Nanobody replacements against an ANR family transcriptional regulator

The surface covered by this nanobody was a mostly helical patch on an ANR family transcriptional regulator from Enterobacterales. One side offered an aspartate, a loop cysteine, a leucine and a threonine, close together in sequence. The other came from a helix near the C-terminus, with lysines and a glutamine alongside an isoleucine and a tyrosine.

Target sequence: MDKYHQFARIAVKAECDECYLTALQFWQKSIKTKEGYLHREWVNKRIEMCKNKIARKQKNSYQFYAK

Starting nanobody: EVQLVESGGGVVQPGGSLRLSCAASGFIIRSYSMYWYRQAAGIERELIASISTRGTAFYVDSVKGRFTISRDNSENTMYLQMNSLRAEDTGLYYCAKDGPGDSDTDTDPFGISLVWGQGTLVTVSS

Predicted structure:
């Protein structure tokens, strides 16, 4: 299994566990591989989704703790 | 108020073991994904291990099989058991929390911010 698929598999599992910072890092590792270039548009969409999930969770948690 | 304090770093011979601790206050660790980062001299911080709220652990290749992340919810503390240590493991180790971020204007280029501890130094030398 090439490096792209190794990283992408971990990223998908991390997404399923809602561990979005881990997912983000492994998607970013996957896009830096030679094989990852072929999938770059898909991976960039996953990266943006992970960032949006992280930002939304952080804002929701802040509101909860601040009140 | 939200605070992370790392401890357990030290000097150890190659092949040795250390257990790092990350004591959390101001939040309940089982409610958040938790992370271990390390920073060797002259390079950026690297995420090396994480544990999800469901207890699933993730590792980068360089530490997989040697390091084990865990947490003790009754002590509100996360751990990193480091075995078979190598010289390249030398660095400053930080724990981090996925949680409340700064304002949108204070985020990094990816809009991500973390709560960080101060770090604990690990030196692996012969």
């Amino acid at each position: 299994m090439d490096k792209y698929h190794q990283f992408a598999r971990i990223a998908v599992k991390a997404e399923c566990d809602e561990c979005y910072l881990t997912a983000l890092q492994f998607w970013q590792k996957s896009i830096k591989t030679k094989e990852g270039y072929l999938h770059r548009e898909w991976v960039n969409k996953r990266i943006e989704m992970c960032k949006n999930k992280i930002a939304r969770k952080q804002k929701n948690s802040y509101q909860f703790y601040a009140k | 108020e939200v605070q992370l304090v790392e401890s357990g770093g030290g000097v150890v011979q190659p092949g040795g073991s250390l257990r790092l601790s990350c004591a959390a206050s101001g939040f309940i660790i089982r409610s958040y994904s938790m992370y271990w980062y390390r920073q060797a001299a002259g390079i950026e911080r690297e995420l090396i291990a994480s544990i999800s709220t469901r207890g699933t652990a993730f590792y980068v290749d360089s530490v997989k099989g040697r390091f084990t992340i865990s947490r003790d919810n009754s002590e509100n503390t996360m751990y990193l058991q480091m075995n078979s240590l190598r010289a390249e493991d030398t660095g400053l180790y930080y724990c981090a929390k996925d949680g409340p971020g700064d304002s949108d204007t204070d985020t990094d280029p990816f809009g991500i911010s973390l709560v960080w501890g101060q770090g604990t130094l690990v030196t692996v030398s012969s």

Numbering runs sequentially along each chain, with no antibody scheme. At the start, the binder's CDR2 lay against target K13, A14, D17, C19 and T22, while CDR3 reached from target L21 to the helix carrying I54 through Y62. The structures and binding effects described here may be plausible, but all were computed and none measured. Each trial made replacements in the binder and was compared with the current lead, meaning the best design up to that point.

Trial 1. D98L/P100G/D102F changed CDR3, where D98 had touched target L21 and formed a salt bridge with K57, P100 had rested on target S61 and Y62, and D102 had no lasting contact. The variant ranked better and became the current lead. L98 lay against target L21, I54 and Q58, while G100 and F102 only grazed the target. Added nonpolar contact may have outweighed the lost salt bridge, though no replacement was tested alone.

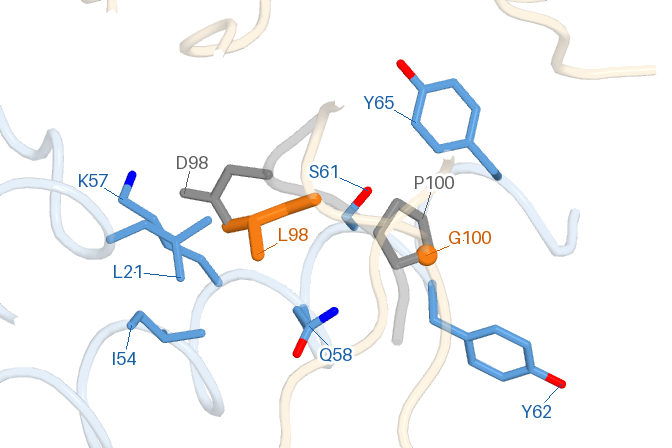
D98L/P100G near target L21, I54, K57, Q58, S61 and Y62, with old side chains gray, new ones orange and target residues blue. Only one of the repeated predictions is pictured each time, with dashes for its possible hydrogen bonds; the discussion ignores those that don't recur across predictions.

Trial 2. L98H/G100P/S113P altered the leucine against target L21, I54 and Q58, the lightly engaged glycine, and a serine with a backbone hydrogen bond to target Q58. Predicted binding was far weaker. No reliable binding arrangement emerged. Proline at 100 had been accommodated in the starting design, so suspicion fell more on the polar histidine or on P113, which restricts the backbone and lacks an amide hydrogen.

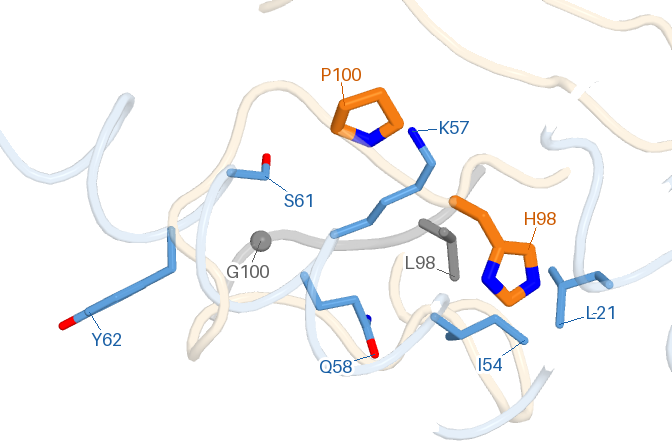
L98H/G100P overlaid on the earlier pose, near target L21, I54, Q58 and Y62.

Trial 3. T56K/G101W/I112T involved a CDR2 threonine hydrogen bonded to target D17, a CDR3 glycine brushing target Q58 and Y62, and an isoleucine against target I54. This design ranked far worse. It could not be placed with confidence, so a lost hydrogen bond, crowding by tryptophan and reduced nonpolar contact all remained possible causes.

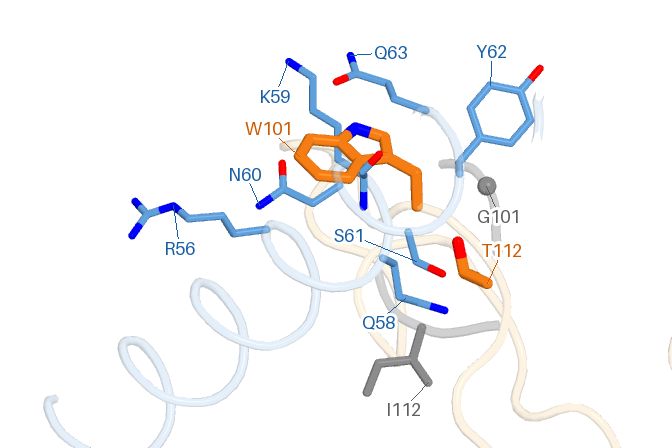
G101W/I112T overlaid on the earlier pose, near target Q58, K59, S61 and Y62.

Trial 4. Y32L/S52V/I112Y spanned all three CDRs. Y32 had hydrogen bonded to target S61 and Y65, and S52 to target D17, while I112 had touched target I54. The variant was predicted to bind much worse, and its position was uncertain. Removing hydrogen-bonding hydroxyls on both sides of the site may have been responsible, as may the bulk added at 112.

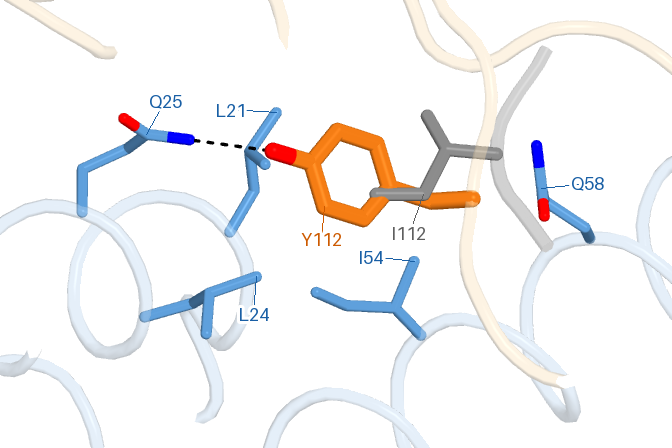
I112Y with target L21, L24, Q25, I54 and Q58.

Trial 5. S33T/T56N/S113D replaced a CDR1 serine skimming target E18 and C19, the threonine bonded to target D17, and the serine with a backbone bond to target Q58. The modelled interaction got far weaker. With no dependable structure, contacts could not explain why these fairly modest changes cost so much.

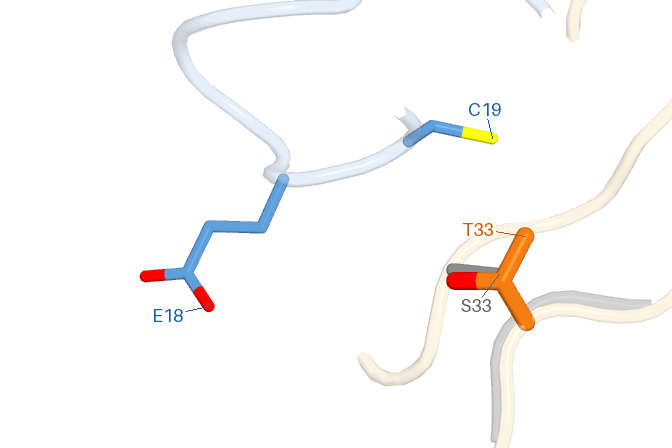
S33T overlaid on the earlier pose, beside target E18 and C19.

Trial 6. F58W enlarged the CDR2 ring that sat against target K13, A14, D17, C19 and T22. On its own, it was predicted to destabilize the complex greatly. No convincing pose remained, suggesting that the larger indole did not fit where the phenyl ring had.

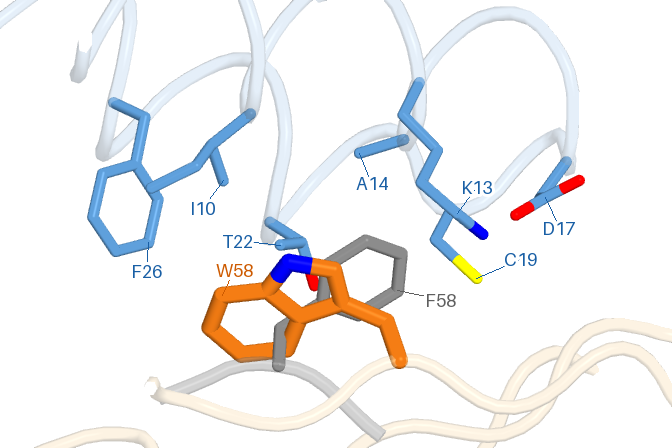
F58W among target K13, A14, D17, C19 and T22.

Trial 7. S52K/G101F/F102W put larger side chains at the serine bonded to target D17 and at two CDR3 positions in glancing contact with target Y62. The result ranked far worse, without a trustworthy pose. Lysine can pair with aspartate, but it may have been too long for the serine's place beside target D17 and C19. The aromatic replacements could also have contributed.

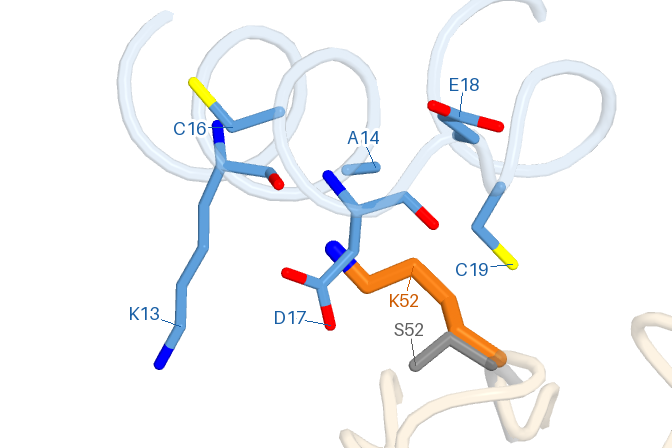
S52K overlaid on the earlier pose, near target D17, E18 and C19.

Trial 8. F58L put a smaller, still hydrophobic residue in place of the ring covering target K13, A14, D17, C19 and T22. Predicted binding became much weaker, and the binder had no well-defined placement. Together with F58W, this suggested that the patch required phenylalanine's size and flat shape as well as its hydrophobicity.

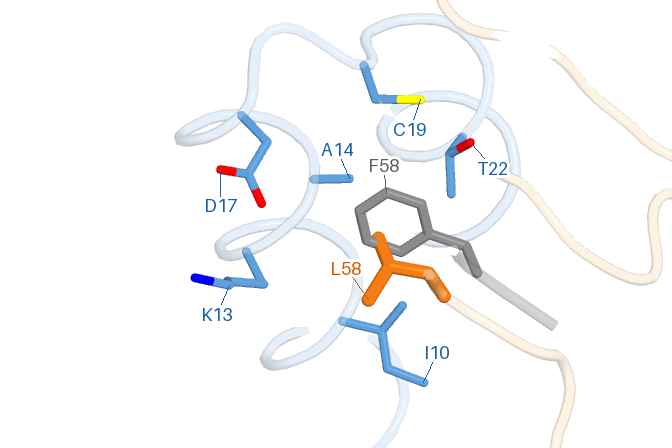
F58L among target K13, A14, D17, C19 and T22.

Trial 9. Y32H/F58E/G99Q changed that same ring, the tyrosine bonded to target S61 and Y65, and a CDR3 glycine with a backbone hydrogen bond to target Q58. It ranked far worse and gave no credible arrangement. A carboxylate near target D17 would plausibly be repelled, and losing F58 had already been costly, although the other replacements could have shared the blame.

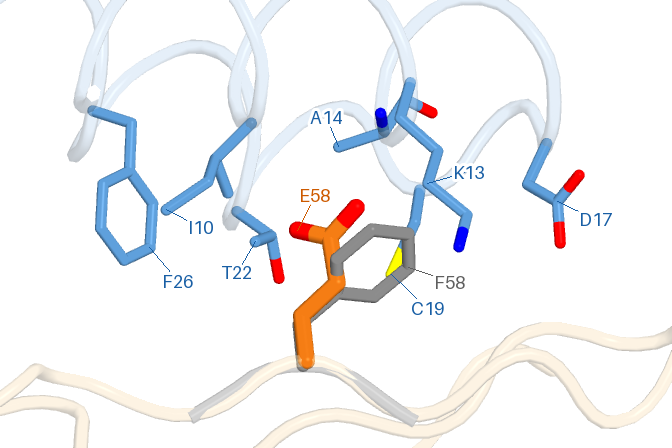
F58E overlaid on the earlier pose, near target K13, A14, D17 and C19.

Trial 10. I29F/T105V/P109E altered one CDR1 and two CDR3 residues, none in steady contact with the target. The modelled interaction got far stronger, and all three were carried forward in the current lead. F29 and V105 stayed off the target, and E109 only brushed target Q28. Elsewhere, binder S31 gained a backbone hydrogen bond to target K57, binder Y32 settled against that lysine, and binder F110 met target Q28. An indirect effect on loop shape seemed likely, but could not be assigned to any one replacement.

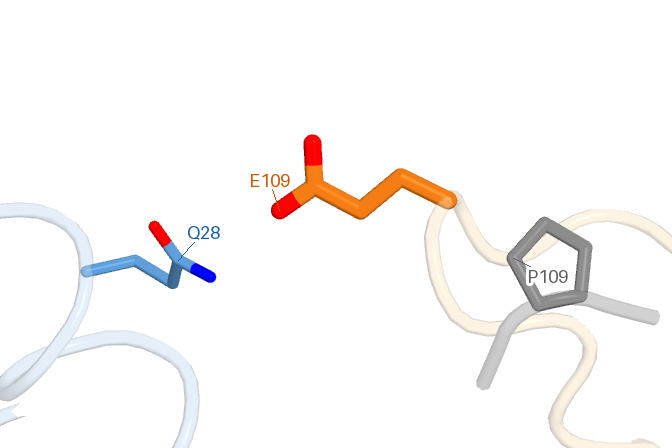
P109E beside target Q28, with the earlier binder overlaid on the variant's pose.

Trial 11. S113A removed the hydroxyl from the CDR3 residue with a backbone hydrogen bond to target Q58. Predicted binding was essentially unchanged, and the current lead stayed. A113 kept the bond, consistent with a contact that did not need the serine side chain.

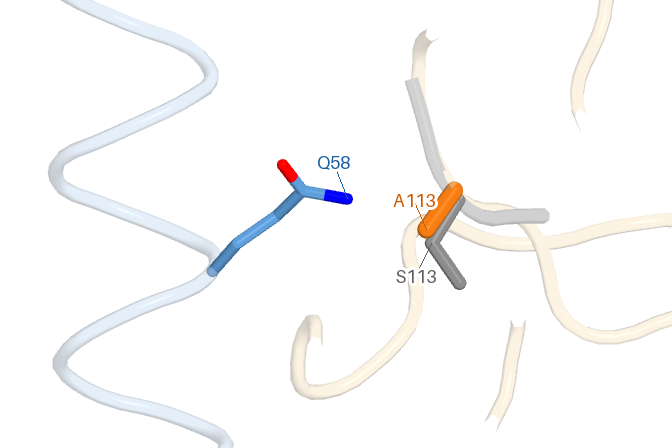
S113A beside target Q58.

Trial 12. S103D added a charge at a CDR3 position with no persistent target contact. It ranked about the same and was not kept. D103 found no partner either, and binder F102 lost its contact with target Y62, which suggested that this contact mattered little.

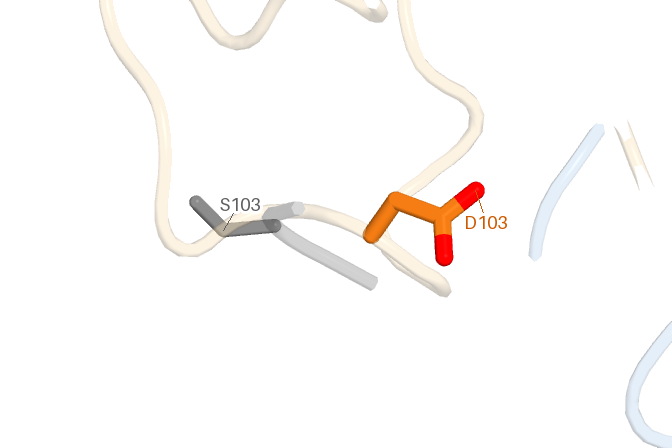
S103D with the earlier binder overlaid on the variant's pose and no target residue near enough to draw.

Trial 13. T56H/G100N/I112F replaced the threonine bonded to target D17, the glycine grazing target Q58 and S61, and the isoleucine against target L21 and I54. The variant was predicted to bind worse. H56 kept the hydrogen bond, binder R54 gained a salt bridge to target D17, and N100 met target S61 and Y62. F112 touched target K51, I54 and Q58 but left L21. That loss or strain in the loop may have outweighed the gains, though the contacts gave no clear answer.

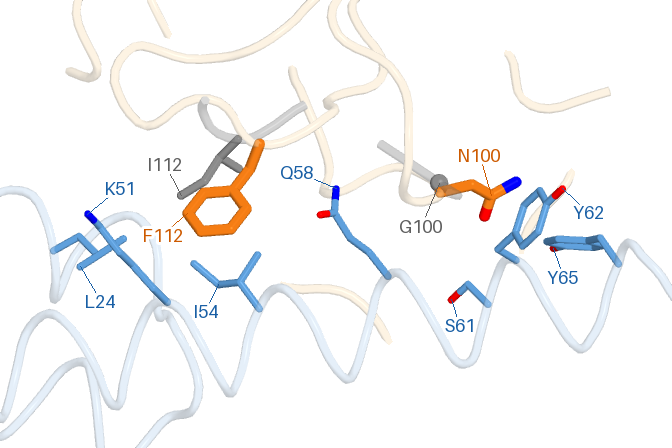
I112F/G100N near target K51, I54, Q58, S61 and Y62.

Trial 14. R30S/G101D/T107S changed two residues without stable target contacts and the glycine lightly touching target Q58 and Y62. The modelled interaction got weaker. D101 only skimmed Y62, while S30 and S107 stayed free. Binder I28 gained a backbone hydrogen bond to target Y65, binder F110 traded target Q28 for I54, and binder F102 left target Y62. Losing glycine's flexibility may have shifted CDR3, but these mixed changes did not settle the cause.

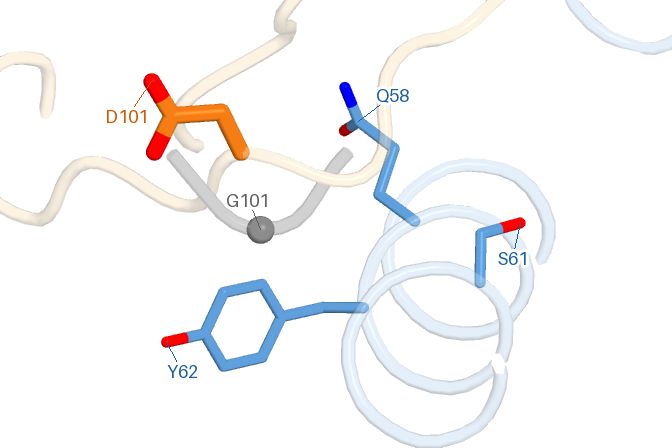
G101D near target Q58, S61 and Y62.

Trial 15. T56Y placed an aromatic ring where threonine had touched and hydrogen bonded to target D17. It ranked far worse. Y56 lay against target K13 and D17 without that bond, although binder E109 gained one to target Q28. Tyrosine's hydroxyl probably reached too far to serve the aspartate. Histidine had kept the bond in a combination that lost less ground, which fitted this reading.

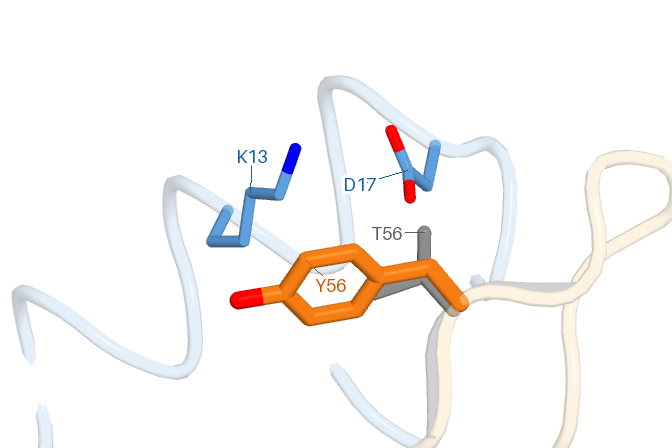
T56Y beside target K13 and D17.

Trial 16. Y35N/F102D/F110S removed three rings: Y35 from target C19 and L21, F102 from target Y62, and F110 from target L24, Q28 and K51. The set was predicted to destabilize the complex severely. All three new residues made only faint contact. Binder S52 and T56 also lost their packing against target D17, although binder S50 drew against target T22 and binder R54 bonded to the backbone of D17. Losing the central Y35 may have loosened CDR2, but its effect was not isolated.

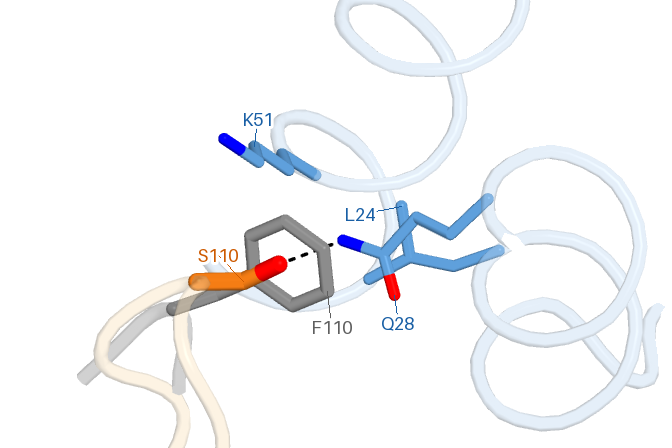
F110S near target L24, Q28 and K51.

Trial 17. L98D/G100P/F110L restored two starting residues and replaced the ring against target L24, Q28 and K51. L98 had rested on target I54 and K57, and G100 had brushed target Q58 and S61. Predicted binding was far weaker, with no reliable pose. This agreed with a preference for nonpolar L98 and flexible G100, though F110L clouded the comparison.

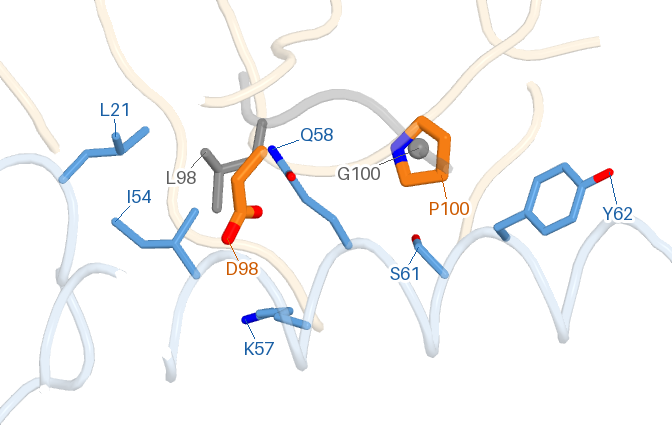
L98D/G100P near target L21, I54, K57, Q58 and S61.

Trial 18. F110D put a short acidic side chain in place of the ring lying on target L24, Q28 and K51. The design was predicted to bind better and became the current lead. D110 sat against K51 and formed a salt bridge with it. Charge pairing apparently suited this spot more than aromatic contact did. Neither serine nor leucine, tried here only in combinations, could have supplied it.

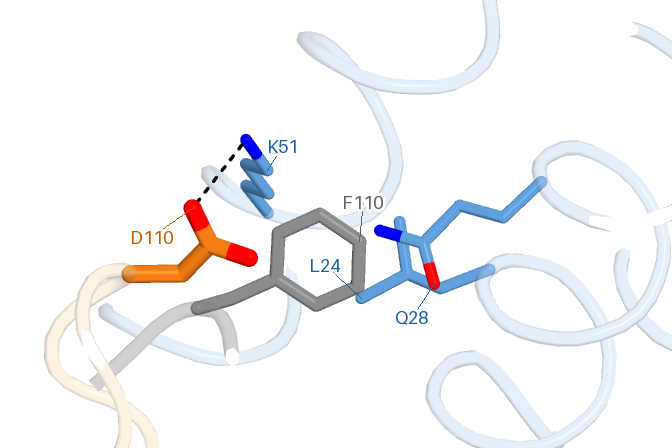
F110D near target L24, Q28 and K51.

Trial 19. S50K lengthened the CDR2 residue hydrogen bonded to target T22 and gave it a positive charge. The variant ranked far worse and could not be positioned reliably. Lysine probably broke the short hydrogen bond and crowded a closely fitted part of the interface.

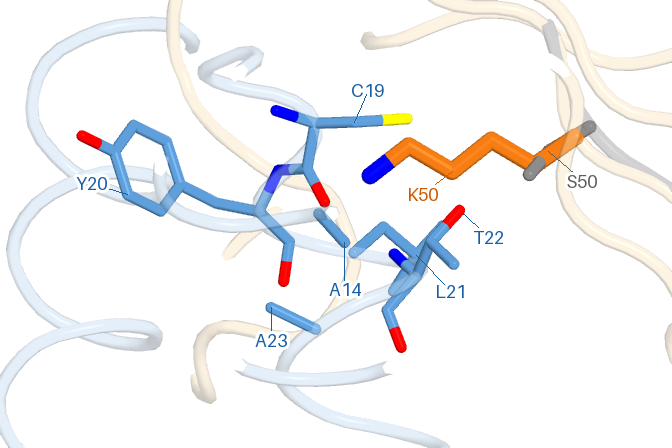
S50K overlaid on the earlier pose, near target C19, L21 and T22.

The best design overall came from trial 18 and carried I29F/D98L/P100G/D102F/T105V/P109E/F110D. It ranked far better than the starting nanobody, and its interface was predicted with confidence.

Final nanobody: EVQLVESGGGVVQPGGSLRLSCAASGFIFRSYSMYWYRQAAGIERELIASISTRGTAFYVDSVKGRFTISRDNSENTMYLQMNSLRAEDTGLYYCAKLGGGFSDVDTDEDGISLVWGQGTLVTVSS

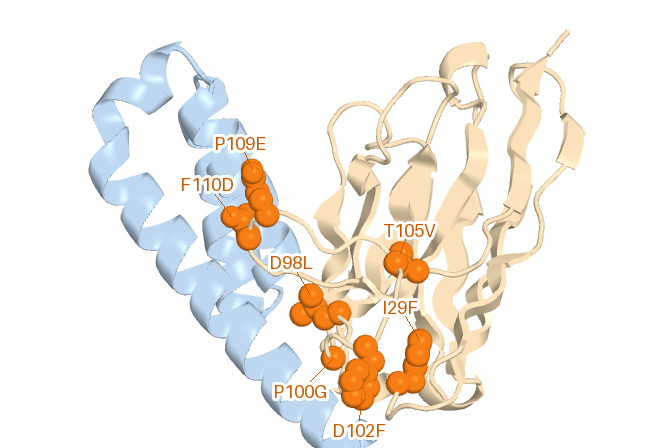
The whole final complex, with the target pale blue, the binder pale orange and side chains that differ from the start as orange spheres.

The predictions favored a binder that kept its original CDR2: small hydroxyl side chains at S52 and T56 for target D17, another at S50 for target T22, and phenylalanine at 58 over target K13, A14, C19 and T22. Binder Y35, I112 and L114 covered target L21, and nonpolar L98 joined I112 against target I54. Backbone hydrogen bonds tied binder G99 and S113 to target Q58, with alanine serving equally at 113, while binder S31 and Y32 engaged target K57. An aspartate at 110 was preferred opposite target K51.

They disfavored long or bulky residues at binder positions 50 and 56, and every tested departure from F58. Combinations that made position 98 polar, removed Y32, Y35 or I112, or replaced the glycines at 99 to 101 also ranked worse, though individual blame remained uncertain. The predicted gains came from sets of replacements lying mostly in CDR3, including some at positions that hardly touched the target.